Student: The target is a ribosomal protein eL8/eL30/eS12/Gadd45 domain-containing protein from a Clostridiales bacterium, and the binder is a 93-residue minibinder.

Target: MSEKVSGLLGLAFKAGHLVPGLEMGLKLIREGKAALAVLDQNAGANTQKKVKDACNHYQVQVMLLDAGILGLACGRPGMAAGAIRPGGFAEALRKLATHPKQ

Starting design: MSVENLSIEEFVEIALEAYKEYSEENPGSSSGGDPPAKKFADVFDKFLEYKKENPGFDALKFIEYLEKEIEEGKLDIPKELIEILKKIIKKKQ

Computed backbone of the complex, before any changes:
Amino acid sequence: MSEKVSGLLGLAFKAGHLVPGLEMGLKLIREGKAALAVLDQNAGANTQKKVKDACNHYQVQVMLLDAGILGLACGRPGMAAGAIRPGGFAEALRKLATHPKQ
Amino acid sequence: MSVENLSIEEFVEIALEAYKEYSEENPGSSSGGDPPAKKFADVFDKFLEYKKENPGFDALKFIEYLEKEIEEGKLDIPKELIEILKKIIKKKQ
């Protein structure tokens, strides 16, 4: 599951559908251009609060990622947050996130 | 080909493998963004739409649908990428 999520995030990044970075991610959310926010579980408390508050206000789902998954997908170790544009990548990521490892 | 309900997880695996193979064969096509990756945004849109409307479909019927959309000018996907998708689907059968 995590390997497919990482790969799909990488493809979304290359396609321009994953916008990495806290400030650019928040901009996308505030402009109504994000379907999904992504957040590294090891992100600092301030970063997590900013993303979650914006997502709550603008009604955007937050997807919490295992440590390092976002950074691996973007080729930028330590990347803490980002946002994903509406479309098939966001919907596929949502469906992958709802399939528990059983 | 057999009738098989293609899951989103299986399609993601197929798409990632196809993207890797296509990108290795077309390295110069990635400049200025990543045009092959952008075309996969459209493919994922079509997959989710088709799956919702056609429960129990097989993967090759989905590919046939894509080819029809390309012929009608509704989808701009290189034929090489479609052939790679077909190859991967047949290998997994």

How does the starting design sit on the target?

Tutor: All structures and outcomes here are computed, and none has been checked by experiment. The binder's first helix lays Ile8, Glu9, Val12, Leu16 and Tyr19 across a largely helical target surface that includes Leu8, Leu11, Ala92 and Leu96, bordered by lysines. Binder Asp34, in a loop, touches target Lys14.

From the second helix, Ala37, Lys38, Phe40, Ala41, Phe44 and Leu48 cover a strip running from target Lys14 and Ala15 to Phe89 and Glu91. Binder Asp45 forms a hydrogen bond to the backbone of target Gly88.

Student: What does Phe40Met do in the first trial?

Tutor: It is predicted to improve binding. Both side chains rest against target Leu11, so the contacts alone don't explain the gain, though flexible methionine may fit the leucine more easily than a rigid ring. Met40 is carried forward.

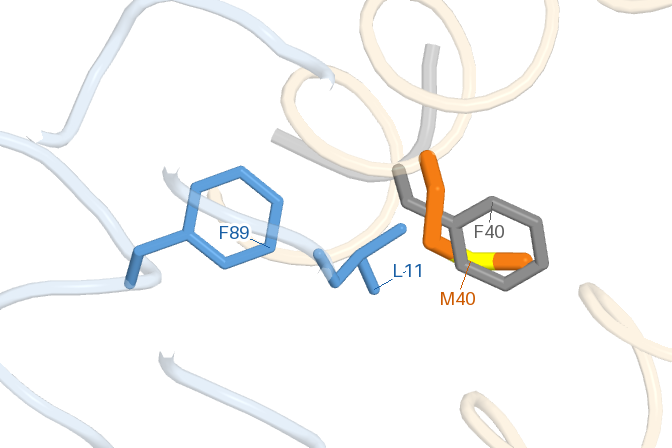
Phe40Met beside target Leu11 and Phe89, with the old side chain gray, the new one orange and target residues blue. Dashes in these pictures mark polar contacts in a single prediction; the text counts only contacts that most of the models share.

Student: With Met40 in place, what about Tyr19Trp?

Tutor: That is predicted to be neutral. Tyrosine touches target Leu11 and Lys14, while tryptophan keeps only Leu11. The larger ring brings no evident advantage, and Tyr19 stays.

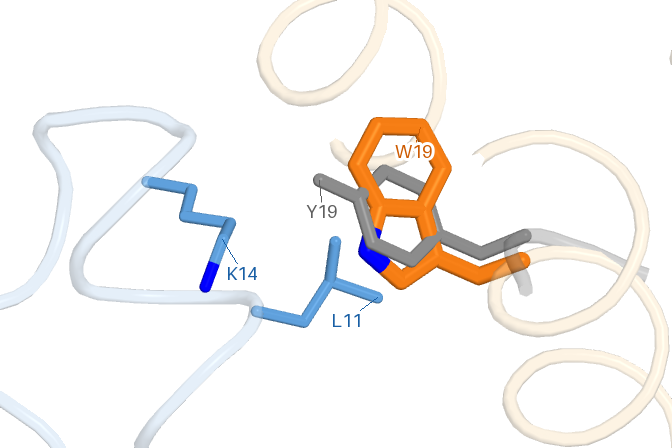
Tyr19Trp with target Leu11 and Lys14.

Student: And Ala37Tyr, in the second helix?

Tutor: This variant is a far poorer predicted binder. Alanine sits against target Lys14 and Ala15, whereas tyrosine meets Leu11 and Lys14. Binder Glu13 gains a salt bridge to target Lys4, but binder Ala41 loses target His17. The ring probably needs more room than this spot offers and shifts the fit.

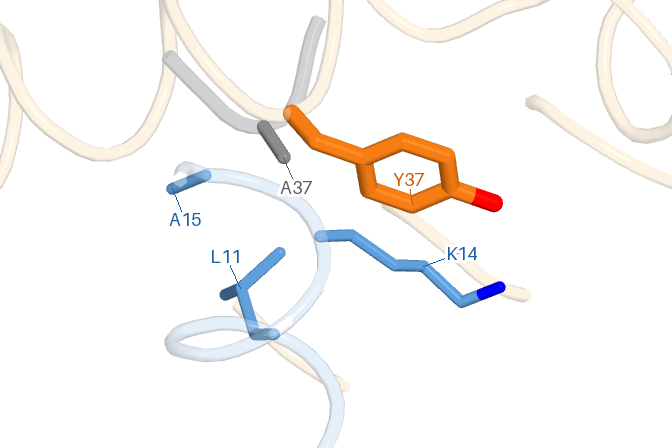
Ala37Tyr with target Leu11, Lys14 and Ala15.

Student: How do Glu9Asp and Ala41Ile fare together?

Tutor: They are expected to hurt badly. Beforehand, binder Glu9 touches target Leu96, and Ala41 lies against target His17 and Phe89. The variant cannot be placed reliably on the target, so there are no new contacts to read, and this trial alone cannot separate the substitutions.

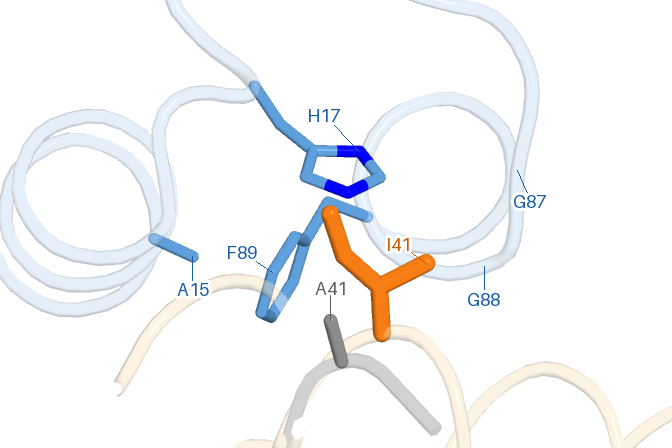
Ala41Ile, with the variant laid onto the earlier pose, near target Ala15, His17, Gly87, Gly88 and Phe89.

Student: What about Glu9Asp alone?

Tutor: Predicted binding is about unchanged. Aspartate keeps target Leu96 and adds a salt bridge to target Lys4, to no net benefit, so Glu9 stays. This points to Ala41Ile as the main problem in the previous pair, perhaps because branched isoleucine crowds target His17 and Phe89.

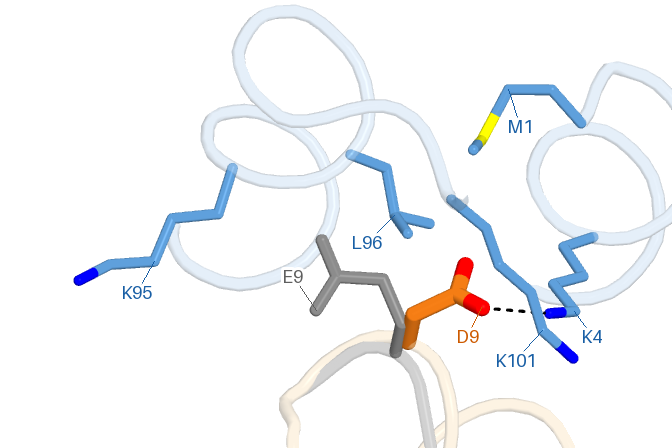
Glu9Asp with target Met1, Lys4, Lys95, Leu96 and Lys101.

Student: What happens with Tyr19Lys?

Tutor: It is predicted to bind worse. The lysine still reaches target Leu11, but its positive charge lies close to target Lys14, where the tyrosine makes an uncharged contact. Repulsion is a plausible cause.

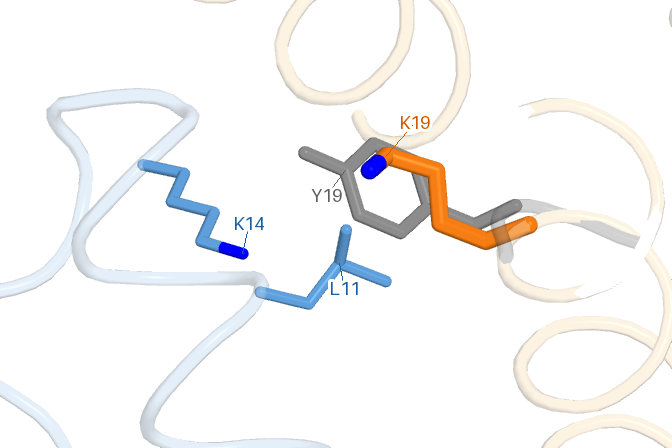
Tyr19Lys with target Leu11 and Lys14.

Student: And Ala37Val?

Tutor: It is predicted to be strongly deleterious. Valine keeps target Lys14 and Ala15 and adds Leu11, while binder Glu13 picks up target Lys4. More contacts need not mean a better fit. Even this modest bulk may be too much here, and valine also suits a helix less well than alanine.

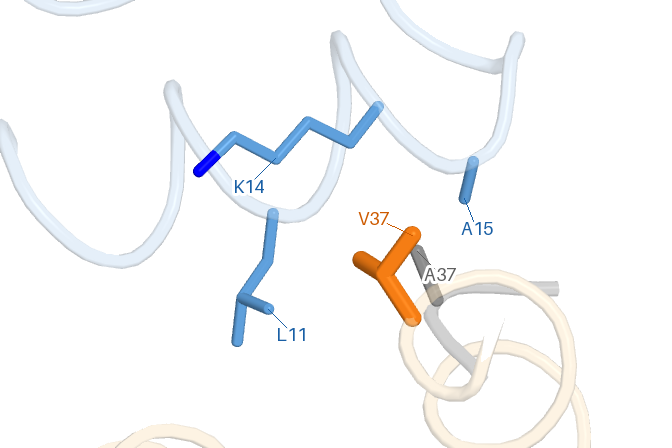
Ala37Val with target Leu11, Lys14 and Ala15.

Student: What does Ile8Val do in the binder's first helix?

Tutor: It is expected to make little difference. Either residue touches target Ala92 and Lys95, so isoleucine's extra carbon seems dispensable. The best design so far keeps Ile8.

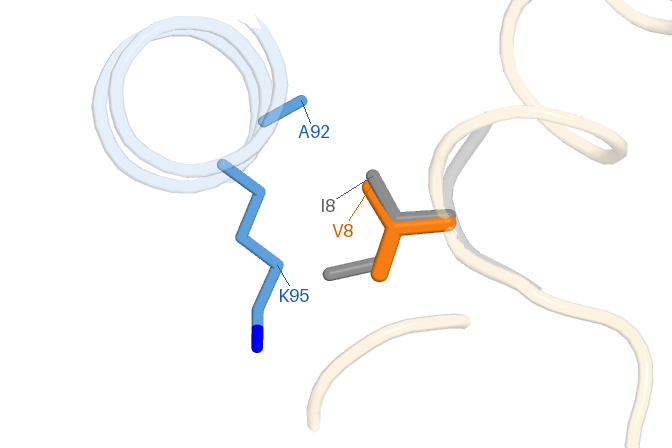
Ile8Val with target Ala92 and Lys95.

Student: How about Asp45Trp?

Tutor: That is predicted to impair binding severely. Aspartate hydrogen-bonds to the backbone of target Gly88, and with tryptophan no dependable arrangement of the complex emerges. Tryptophan cannot accept a hydrogen bond as a carboxylate does, and it is much larger. Either difference could be responsible.

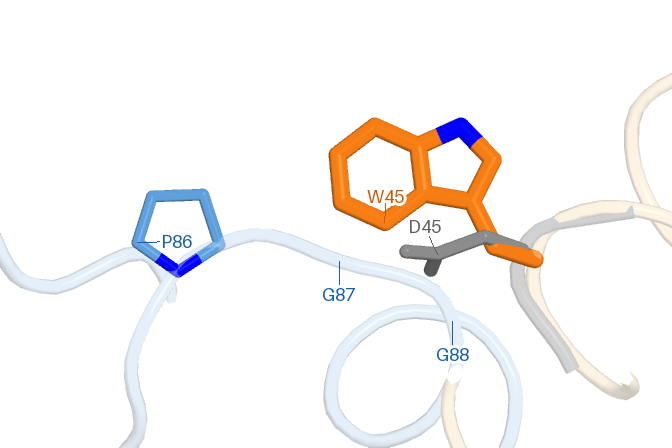
Asp45Trp, with the variant laid onto the earlier pose, near target Pro86, Gly87 and Gly88.

Student: And Leu16Asp?

Tutor: The variant is predicted to bind far worse. Leucine covers target Gly7 and Leu11, whereas aspartate leaves the binder's placement uncertain. Glycine has no side chain, leaving space that a leucine can fill, and burying a charge on that nonpolar patch is probably costly.

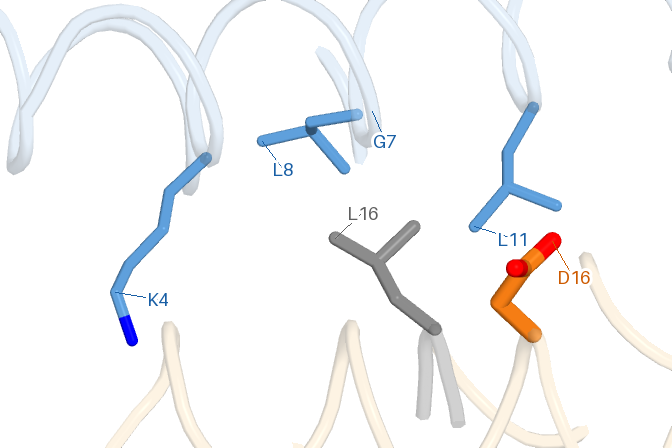
Leu16Asp with target Lys4, Gly7, Leu8 and Leu11.

Student: What comes of Leu48Phe?

Tutor: It is expected to help. Leucine touches target Gly88 and Glu91, and phenylalanine keeps both while also reaching Ala92. Its broad ring plausibly covers the small glycine and alanine more fully. Phe48 joins Met40 in the best design so far.

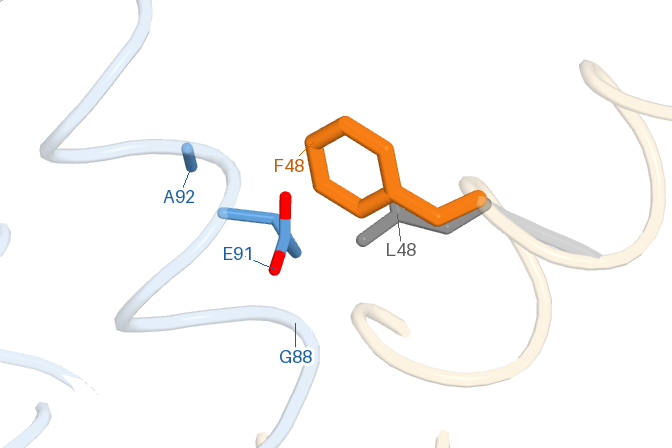
Leu48Phe with target Gly88, Glu91 and Ala92.

Student: On that design, what about Tyr19Phe with Phe44Leu?

Tutor: The pair gives a poorer predicted binder. Phe19 retains target Leu11 and Lys14. Leu44 keeps target Gly88 and Phe89 but loses Leu8 and Ala92. Binder Ile8, Asp34 and Ala41 also part from target Ala92, Lys14 and His17, respectively. Thinner packing may contribute, but neither substitution is tested alone.

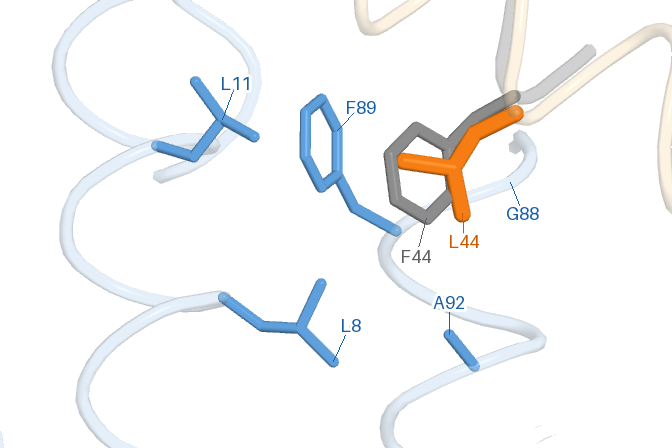
Phe44Leu with target Leu8, Leu11, Gly88, Phe89 and Ala92.

Student: And Glu9Asp with Ala37Trp?

Tutor: Together they are predicted to be highly deleterious. Asp9 again bridges to target Lys4. Trp37 keeps target Lys14 and Ala15 and adds a hydrogen bond to the Lys14 backbone, but binder Asp34, Lys38 and Ala41 lose target Lys14, Ala15 and His17, respectively. Since Glu9Asp alone looks neutral on the earlier design, tryptophan is the likely cause, perhaps by propping its neighbours away.

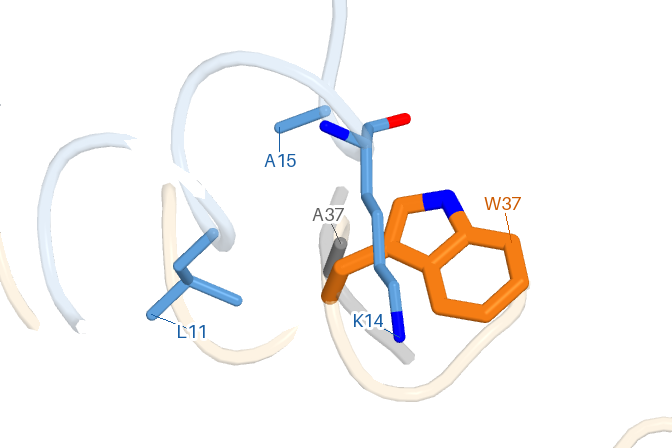
Ala37Trp with target Leu11, Lys14 and Ala15.

Student: What do Glu9Arg and Phe44Ile do?

Tutor: This variant is predicted to bind about as well, and it is not kept. Arg9 retains target Leu96 and trades Lys4 for His99. Ile44 loses target Leu8 and Ala92, while binder Ile8, Val12 and Ala41 lose target Ala92, Leu96 and His17, respectively. Arginine may offset a cost, or both substitutions may be harmless. Leu44 sheds the same contacts as Ile44, so those losses alone don't explain the earlier result.

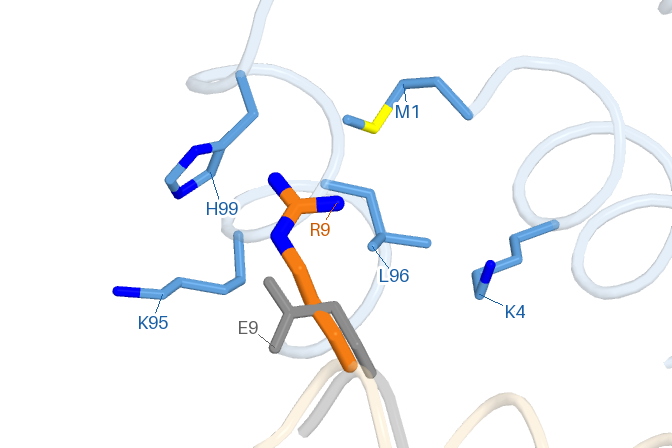
Glu9Arg with target Met1, Lys4, Lys95, Leu96 and His99.

Student: What about Asp34Arg and Gly56Lys, both in binder loops?

Tutor: The pair is predicted to be beneficial. Asp34 touches target Lys14, but Arg34 has no lasting target contact, and neither does position 56 before or after. Binder Lys38 gains a hydrogen bond to the backbone of target Ala15, while Glu9 and Val12 lose target Leu96 and Ala41 loses target His17. The new bond may help, but the contacts give no clear explanation, and neither substitution can take sole credit. Both are carried forward.

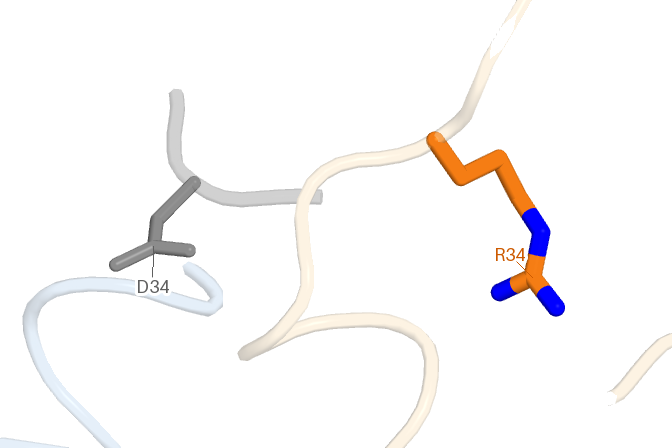
Asp34Arg, with the old binder laid onto the new pose and no target residue close enough to draw.

Student: How does Glu13Leu with Ala37Leu turn out?

Tutor: It is expected to hurt greatly. Beforehand, binder Glu13 only grazes target Lys4, and Ala37 nestles against target Lys14 and Ala15. Afterwards there is no trustworthy model of the complex. Crowding at position 37 would match the other trials there, though Glu13Leu may contribute.

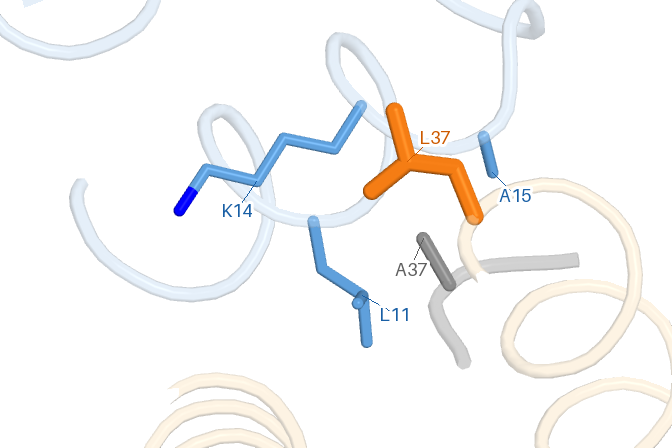
Ala37Leu with target Leu11, Lys14 and Ala15.

Student: And Tyr19His?

Tutor: The predicted effect is neutral. Histidine touches target Leu11, as tyrosine does in this design, and binder Val12 regains target Leu96. The position seems to accept different rings, and Tyr19 stays.

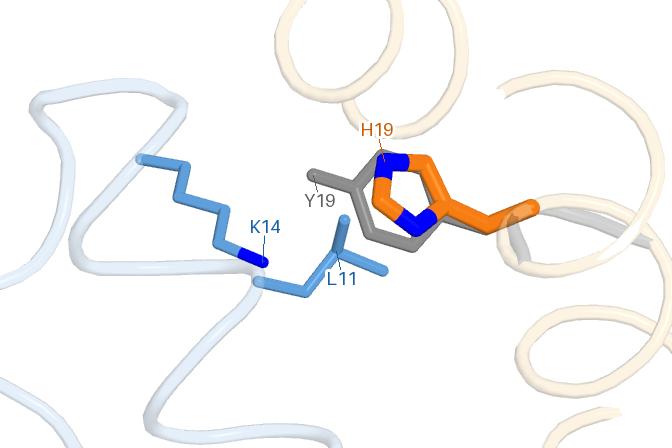
Tyr19His with target Leu11 and Lys14.

Student: Which design is best overall?

Tutor: The one carrying Asp34Arg, Phe40Met, Leu48Phe and Gly56Lys. It is a far better predicted binder than the starting design, and its interface is modelled with confidence.

Final design: MSVENLSIEEFVEIALEAYKEYSEENPGSSSGGRPPAKKMADVFDKFFEYKKENPKFDALKFIEYLEKEIEEGKLDIPKELIEILKKIIKKKQ

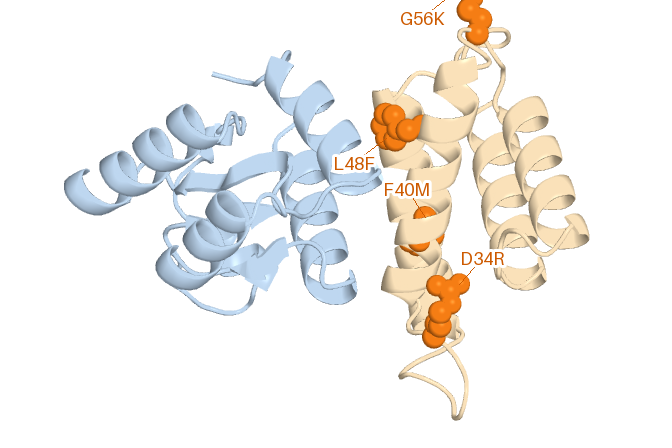
The whole final complex, with the target pale blue, the binder pale orange and side chains that differ from the start as orange spheres.

Student: So what does this target want from a binder?

Tutor: The predictions favor two helices presenting a mostly nonpolar face. Binder Val12 and Leu16 cover the area around target Gly7, Leu8 and Leu11, and methionine is preferred to phenylalanine at position 40, against target Leu11. Binder Phe44 spans target Leu8, Gly88, Phe89 and Ala92, although its ring is not shown to be essential. Nearby, phenylalanine is preferred to leucine at position 48.

They also favor keeping alanine at binder position 37 and probably 41, along with Asp45 for its hydrogen bond to the backbone of target Gly88. Arg34 and Lys56 are favored as a pair, accompanied by a hydrogen bond from binder Lys38 to the backbone of target Ala15. There is some latitude for valine at binder position 8, aspartate at 9, and tryptophan or histidine at 19.

The predictions argue against extra bulk at binder position 37 and probably 41, aspartate at 16, tryptophan at 45, and a positive charge at 19 beside target Lys14.